# A nanobody against the helical face of a DUF1330 protein

An arginine stood out on the helical face of the target, a DUF1330 domain-containing protein from Alphaproteobacteria. In a stretch otherwise rich in nonpolar residues, it offered a binder both a positive charge to pair with and a long side chain to rest against.

Target sequence: MSVNLENHVALEKLMACYGDGSDGTAPTPEVWAHIFERDDTAPLTLINFFKLRDIAAYPAPKDAPAPALSGQEAFNRYAAVSMPTMQSVGGRFLHMGPFEGMFCGSKEAWDLIVVGAYPNTKALISLVSNEDYISAYKHRRAACEKQKVYLSGLIS

Starting nanobody: DVQLVESGGGLVQAGGSLRLSCAASGFTSENDVMYWGRQAPGKGREWVSGIDGGGTITAYASSVKGRFTISRDNAKNTLYLQMNNLKPEDTALYYCVKMDFLSALSRSSSGPFIYWGQGTQVTVSS

Folding the sequences together gives this model.
């Protein structure tokens, strides 16, 4: 992994905000490094699969609402922030809809598929570096039993 | 069944204020995320501000942050947008929007789960 000084500082900040990705809720350091090494003008797409909890689970007790939220209610708290923030960085949603099962391949079970497009890598970095977005991410963590997010380039 | 009716638009001079209202019916607003969107002449629709069902979590597009305030009154099923320090670039048709993420978990993927009202025109003169 090759990272210049500016990217090293940015990577450390993102790791402090999101963790090291070992629990599957955020990128690993290697994935962050790949993102920083991309052409920062190149468009990209994130394809998100979410499995929601019945009852949201906040790791820090101070963050847990009373009474407890459903996973869906917690996800909506995240969505109330992420939708305007996504638009403010030039992103757009290509798809939002329920998971209806595998068309082919090994069985997987999800609840929701969301596809977000970004005009460039800089837009994605701006989103994940936004303080309102960072603060709201706890609701996505609390809402999701598991998640899988694919990073893809644009197909013209 | 779902109805979203906006009001409060009009002509205002730059630097002025307007308060938009959206009367909602056909659902219980306290459980749904609601949004204001707008469409400027010759442009696509854009999200402006969002608010959660309880009215606790709000978010704003950078272009309006600090000038616009979203709020809701769940007893009246009404969504508000207080717009201060208006600029000519705020000229747009403003839509009340309901995003039904919760229903997405129980439906087929047949199109968007977004409801838009008819809109109310805001025109800001220089």
């Amino acid at each position: 992994m090759s990272v210049n000084l500016e990217n090293h500082v940015a990577l450390e900040k993102l790791m402090a905000c999101y963790g090291d990705g070992s629990d599957g809720t955020a990128p690993t350091p290697e994935v962050w490094a790949h993102i920083f090494e991309r052409d920062d003008t190149a468009p990209l797409t994130l394809i998100n699969f979410f499995k929601l909890r019945d009852i949201a689970a906040y790791p820090a007790p101070k963050d847990a609402p009373a009474p407890a939220l459903s996973g869906q209610e917690a996800f909506n708290r995240y969505a109330a922030v992420s939708m305007p923030t996504m638009q403010s960085v030039g992103g757009r949603f290509l798809h939002m809809g329920p998971f209806e099962g595998m068309f082919c391949g090994s069985k997987e079970a999800w609840d929701l598929i969301v596809v977000g497009a970004y005009p460039n890598t800089k837009a994605l970095i701006s989103l994940v570096s936004n303080e309102d977005y960072i603060s709201a991410y706890k609701h996505r963590r609390a809402a999701c039993e598991k998640q899988k997010v694919y990073l893809s380039g644009l197909i013209s | 069944d779902v109805q979203l009716v906006e009001s409060g638009g009009g002509l205002v001079q730059a630097g002025g204020s307007l308060r938009l209202s959206c009367a909602a019916s056909g659902f219980t607003s306290e459980n749904d995320v609601m949004y204001w969107g707008r469409q400027a002449p010759g442009k696509g629709r854009e999200w402006v501000s969002g608010i959660d069902g309880g009215g606790t979590i709000t978010a704003y597009a950078s272009s309006v942050k600090g000038r616009f305030t979203i709020s809701r009154d769940n007893a009246k099923n009404t969504l508000y947008l207080q717009m201060n320090n208006l600029k000519p670039e705020d000229t747009a048709l403003y839509y009340c929007v309901k995003m039904d993420f919760l229903s997405a978990l129980s439906r087929s993927s047949s199109g968007p789960f977004i409801y838009w009202g008819q809109g109310t025109q805001v025109t800001v003169s220089s």

Every structure described here, like every gain, loss and unchanged result, was computed rather than measured.

In the starting model, the binder's Asp52 and Ile57, in CDR2, met that arginine, Arg77. Val33 and Tyr35 of CDR1 lay farther across the helical surface, beside the framework residue Trp47, while hydrophobic CDR3 side chains reached onto the target's strands.

## The CDR3 and CDR1 surfaces

In round 1, Leu102Phe was predicted to strengthen binding greatly, and the variant became the working design. This CDR3 position lay against the target's Gln72 before and after, while the binder's Leu105 lost contact with target Leu52. An aromatic ring may have covered the glutamine better, although the contacts alone did not explain so large a gain.

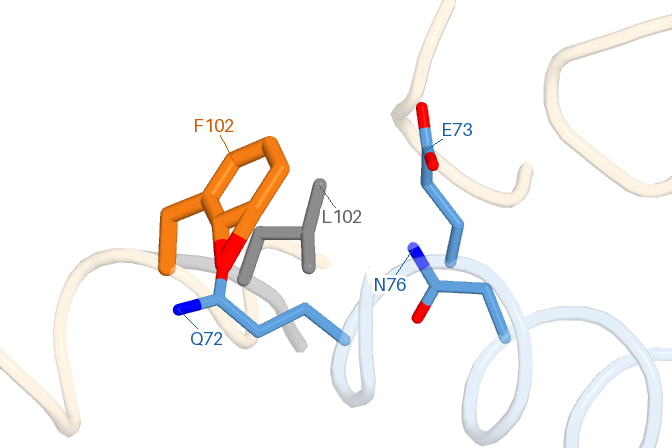
Leu102Phe is shown with the old side chain in gray, the new one in orange, and target Gln72, Glu73 and Asn76 in blue. The close-ups each come from a single predicted structure, whose polar contacts are dashed; the text follows the consensus of the predictions, so the two can differ.

Round 2 tried Tyr35Gln, which came out far behind in the prediction. The CDR1 tyrosine had hydrogen-bonded to the backbone of target Ala79 and nestled against Ala80, Met83 and Pro84. With glutamine, no reliable complex emerged. Glutamine can also donate a hydrogen bond, but it probably lacked the reach and nonpolar surface of the ring.

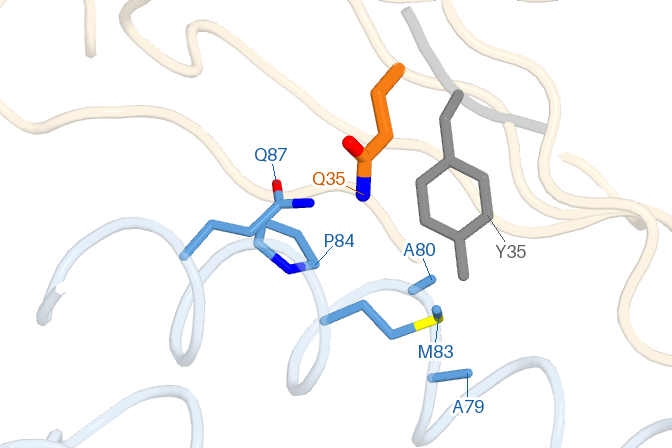
Tyr35Gln is shown with target Ala79, Ala80, Met83 and Pro84.

Asp32Asn + Val33Tyr, in round 3, was expected to reduce affinity sharply. In CDR1, Asp32 had only grazed target Asn76, whereas Val33 had fitted against Asn76 and Ala80. The variant could not be placed with confidence. Crowding by the tyrosine was a plausible cause, but neither substitution was tested alone.

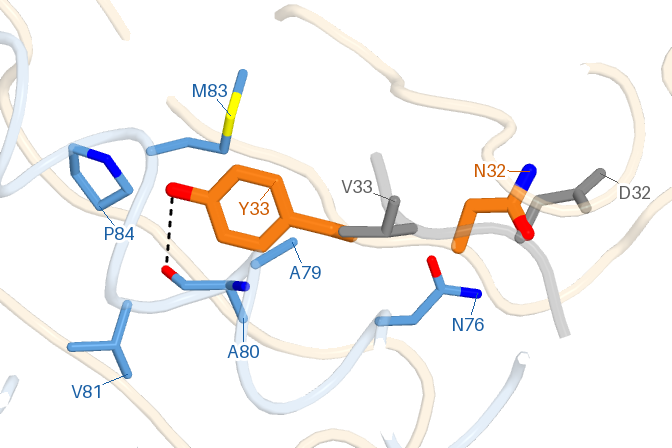
Asp32Asn + Val33Tyr appears beside target Asn76, Ala79 and Ala80.

## The center of the interface and the CDR3 flank

Round 4 introduced Tyr35Met + Gly50Lys and was predicted to weaken binding severely. The pair removed the ring and hydroxyl that had engaged the target around Ala79, and put a long, charged chain where the CDR2 glycine had skimmed target Ala80 and Pro84. Either change could have accounted for the lack of a dependable binding geometry.

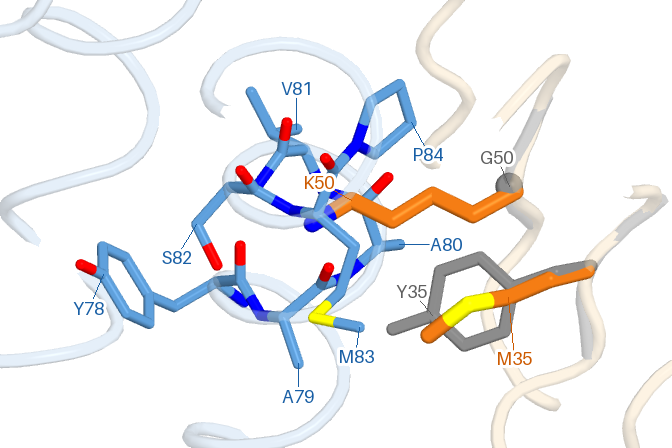
Tyr35Met + Gly50Lys is laid onto the earlier design's pose, near target Ala79, Ala80, Met83 and Pro84.

In round 5, Leu105Met + Phe113Asn left predicted affinity about the same and was not kept. In CDR3, Leu105 had touched target Gln72 and Asp111, and Phe113 had covered target Met96, Gly97 and Pro98. Neither replacement held a steady contact, which suggested that this flank contributed little despite its hydrophobic packing.

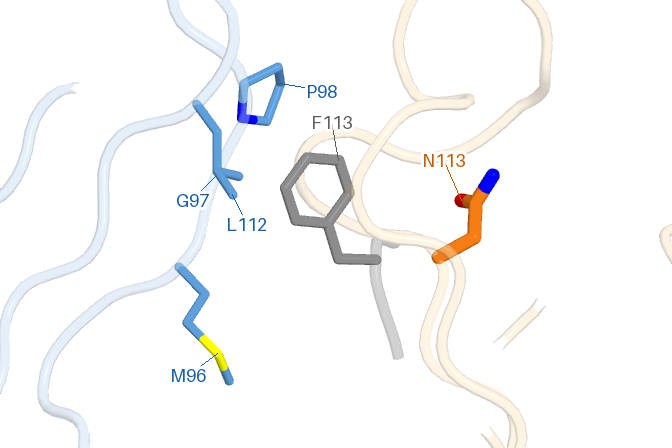
Phe113Asn is shown with target Met96, Gly97, Pro98 and Leu112.

Gly50Lys alone, in round 6, came out far behind in the prediction. The glycine's light contact with target Ala80 and Pro84 gave way to an uncertain placement, even with the binder's Tyr35 intact. Lysine probably found neither room nor a countercharge there. It could have explained round 4 by itself, leaving the effect of Tyr35Met unknown.

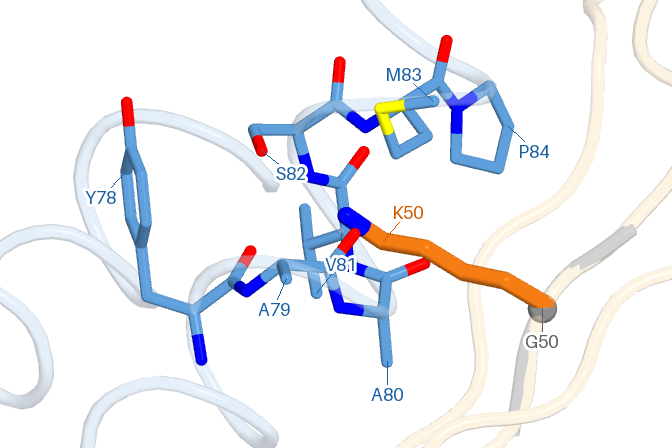
Gly50Lys is superimposed on the earlier design's pose, beside target Ala80, Val81 and Pro84.

## CDR2 along the helical face

Round 7 combined Val33Ala + Ile57Leu, which was expected to reduce affinity. The shorter CDR1 side chain kept target Asn76 but lost Ala80. In CDR2, Leu57 retained contact with target Arg77 and added Val81, while the binder's Thr56 lost its hold on the arginine.

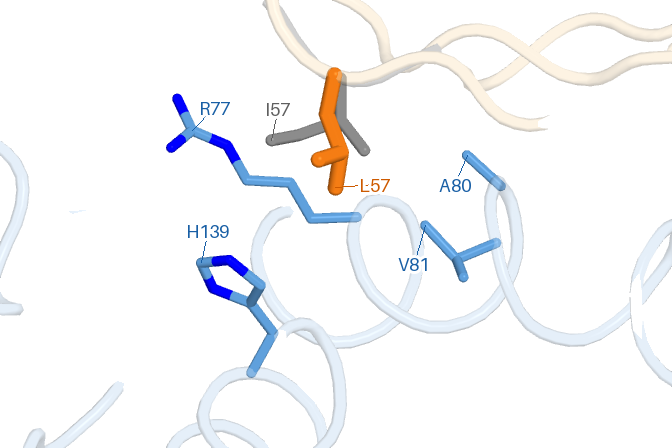
Ile57Leu is shown with target Arg77, Ala80, Val81 and His139.

On its own in round 8, Ile57Leu was predicted to weaken binding greatly. Again the leucine reached target Val81, and again the binder's Thr56 parted from target Arg77. Moving the side chain's branch point may have disturbed the loop's fit around the arginine. The milder loss in round 7 suggested that Val33Ala had partly eased that disturbance.

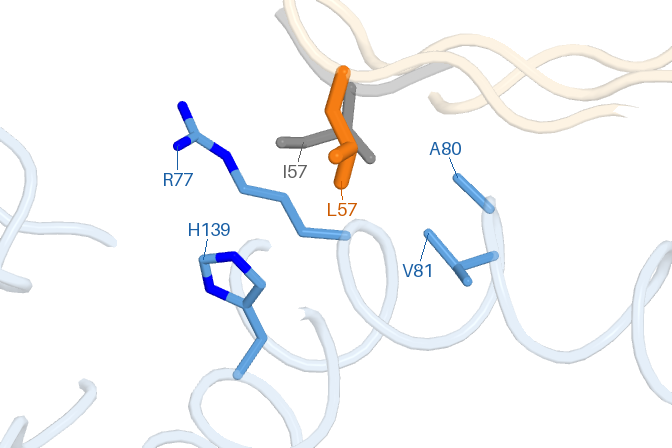
Ile57Leu appears among target Arg77, Ala80, Val81 and His139.

With Gly50Asp, round 9 came out far behind in the prediction. Glycine had sat lightly against target Ala80 and Pro84, and aspartate yielded no trustworthy complex. Opposite charges had now fared alike, pointing to limited space or the cost of burying any charge against these nonpolar residues.

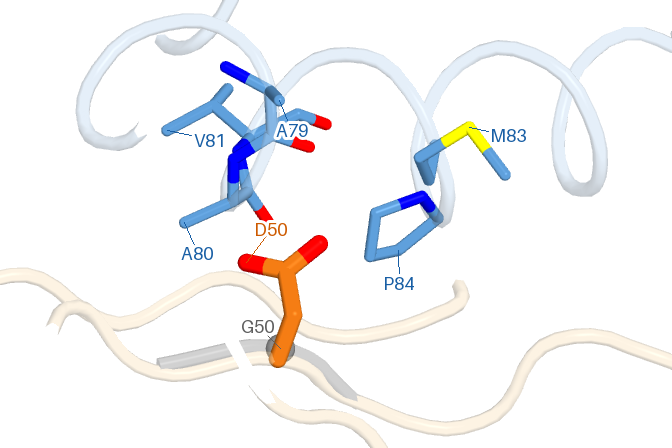
Gly50Asp is laid onto the earlier design's pose, near target Ala80, Met83 and Pro84.

In round 10, Tyr35Arg + Asp52Tyr was expected to reduce affinity steeply. One substitution placed a charge where the binder's tyrosine had met target Ala80, Met83 and Pro84, and the other removed a salt bridge to target Arg77. No convincing arrangement was found, and the two effects could not be separated.

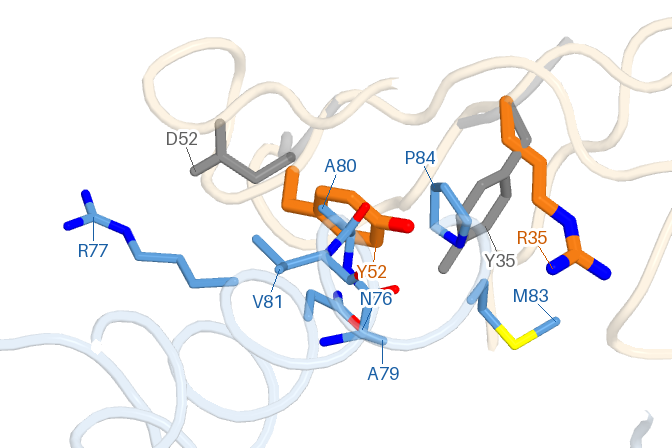
Tyr35Arg + Asp52Tyr is overlaid on the earlier design's pose, with target Arg77, Ala79, Met83 and Pro84.

## Around the target's Gln72 and Arg77

Phe102Trp, in round 11, came out about level in the prediction, so phenylalanine stayed. Where Phe102 had contacted target Gln72, the larger indole also reached target Leu52, Phe75 and Leu112 and hydrogen-bonded to Asn76. The site evidently accommodated either aromatic residue, but the contacts did not explain why tryptophan brought no gain.

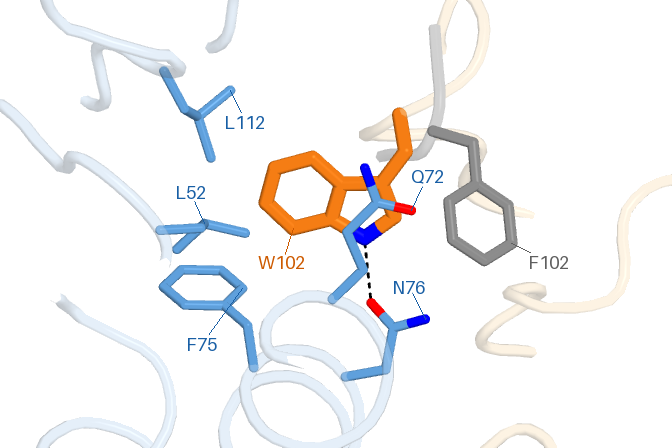
Phe102Trp is shown with target Leu52, Gln72, Phe75, Asn76 and Leu112.

Round 12 tested Thr56Asp + Ile57Val, which was predicted to strengthen binding and entered the working design. Both CDR2 positions still rested on target Arg77, and Asp56 now formed a salt bridge with it. Charge pairing was a plausible source of the gain, while valine, unlike leucine, preserved isoleucine's branching near the backbone. Neither substitution was isolated, so the credit belonged to the pair.

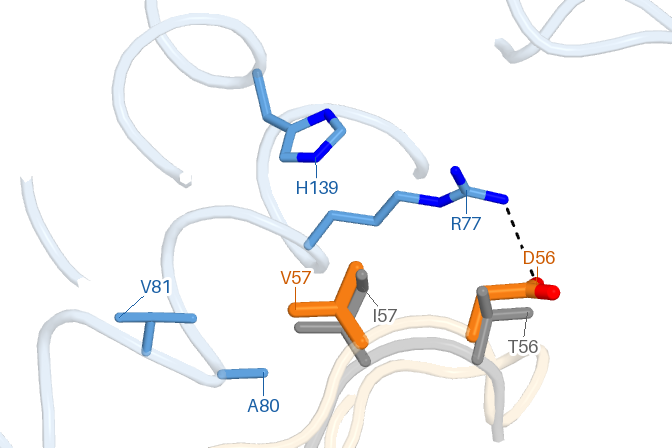
Thr56Asp + Ile57Val appears beside target Arg77, Ala80, Val81 and His139.

In round 13, Gly50Tyr + Phe102Thr came out far behind in the prediction. In the updated working design, Phe102 lay against target Leu52, Gln72, Phe75 and Leu112, a patch that threonine was probably too small to cover. Tyrosine added bulk where glycine had brushed target Ala80 and Pro84. The variant had no reliable placement, and either substitution might have been responsible.

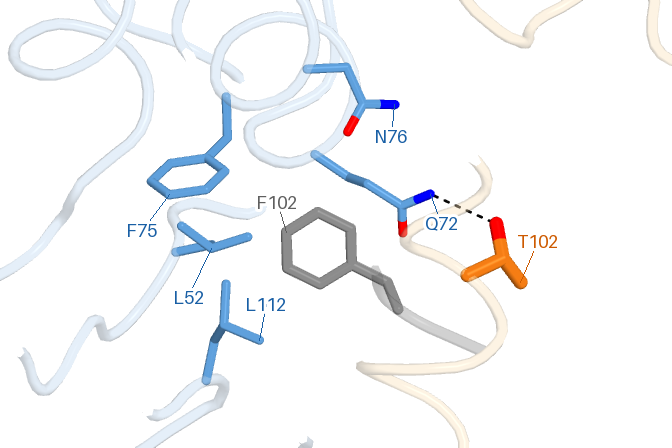
Phe102Thr is shown with target Leu52, Gln72, Phe75 and Leu112.

## The margins of the interface

Ile51Met + Ser109Asp, in round 14, was expected to reduce affinity. Position 51 in CDR2 only grazed target Ala80 with either side chain, while position 109 in CDR3 lost its faint contact with target Glu100. Repulsion between the two acids was possible, as was altered packing within the nanobody.

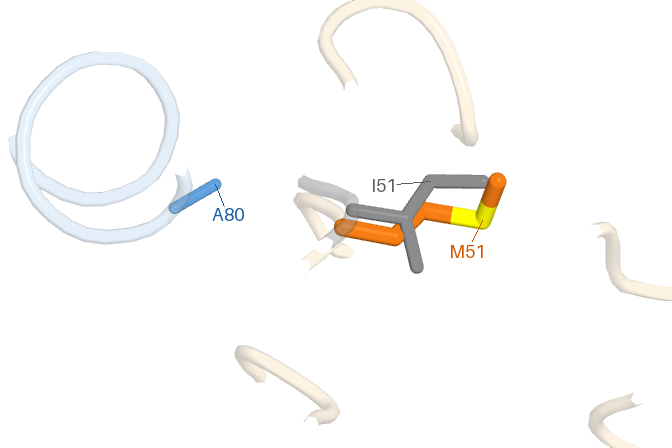
Ile51Met is shown beside target Ala80.

Round 15, Leu105Ile, left predicted binding essentially unchanged and was not carried forward. Both isomers touched target Asp111, although the binder's Phe113 lost contact with target Leu112. As in round 5, this flank of CDR3 appeared tolerant.

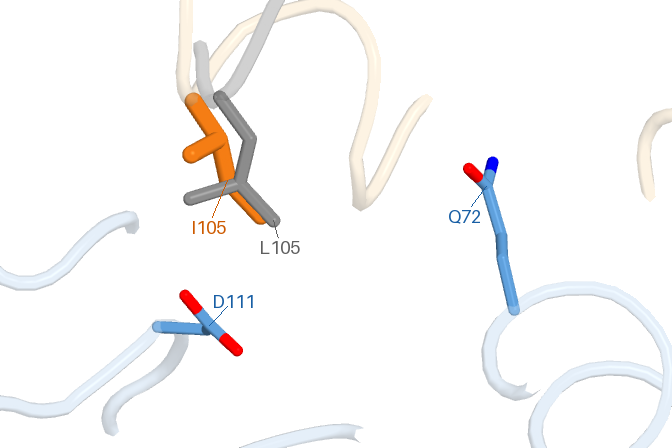
Leu105Ile appears with target Gln72 and Asp111.

In round 16, Ala104Asn was expected to enhance affinity and joined the working design. This CDR3 residue made only glancing contact with target Pro98 before and after, and the binder's Phe113 again lost target Leu112. The contacts did not explain the gain, though a polar side chain may have suited the loop's shape or exposure.

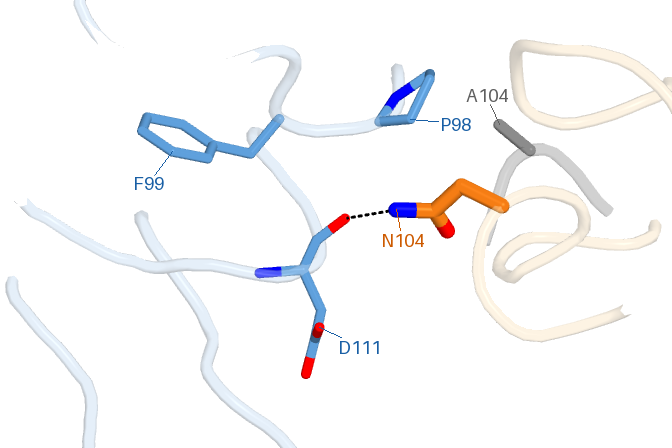
Ala104Asn is shown with target Pro98, Phe99 and Asp111.

## The interface as a whole

The best design carried Thr56Asp + Ile57Val + Leu102Phe + Ala104Asn. It came out far ahead of the starting nanobody in the prediction, with a confidently modelled interface.

Final sequence: DVQLVESGGGLVQAGGSLRLSCAASGFTSENDVMYWGRQAPGKGREWVSGIDGGGDVTAYASSVKGRFTISRDNAKNTLYLQMNNLKPEDTALYYCVKMDFFSNLSRSSSGPFIYWGQGTQVTVSS

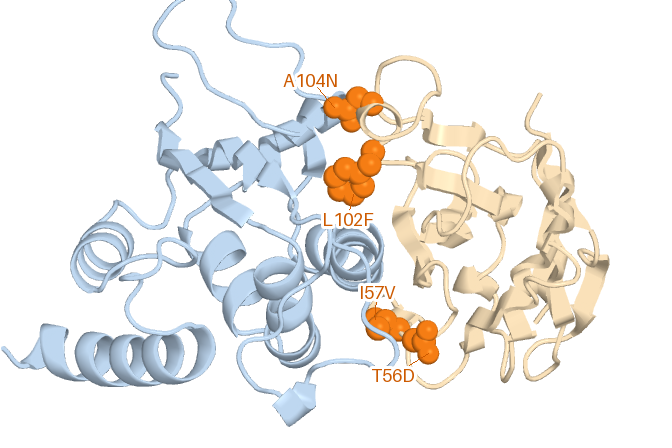
The whole final complex is shown with the target in pale blue, the binder in pale orange, and side chains that differ from the start as orange spheres.

The predictions favored a binder that met the target's Arg77 with acidic residues at positions 52 and 56 and a beta-branched residue, valine or isoleucine, at 57. Against the target surface from Ala79 to Pro84, they favored keeping the binder's Tyr35 for packing and a backbone hydrogen bond, with compact Val33 and Gly50 nearby. Near the target's Gln72 and Phe75, they favored an aromatic residue at binder position 102, where phenylalanine sufficed. Elsewhere in CDR3, asparagine was preferred to alanine at 104, while 105 and 113 tolerated the changes tried.

The binder substitutions to avoid, by the same predictions, were a charged side chain at 50, glutamine at 35 and leucine at 57. Bulky rings at 33 or 50 and the loss of Asp52 were also suspect, although each had been tried only alongside another substitution.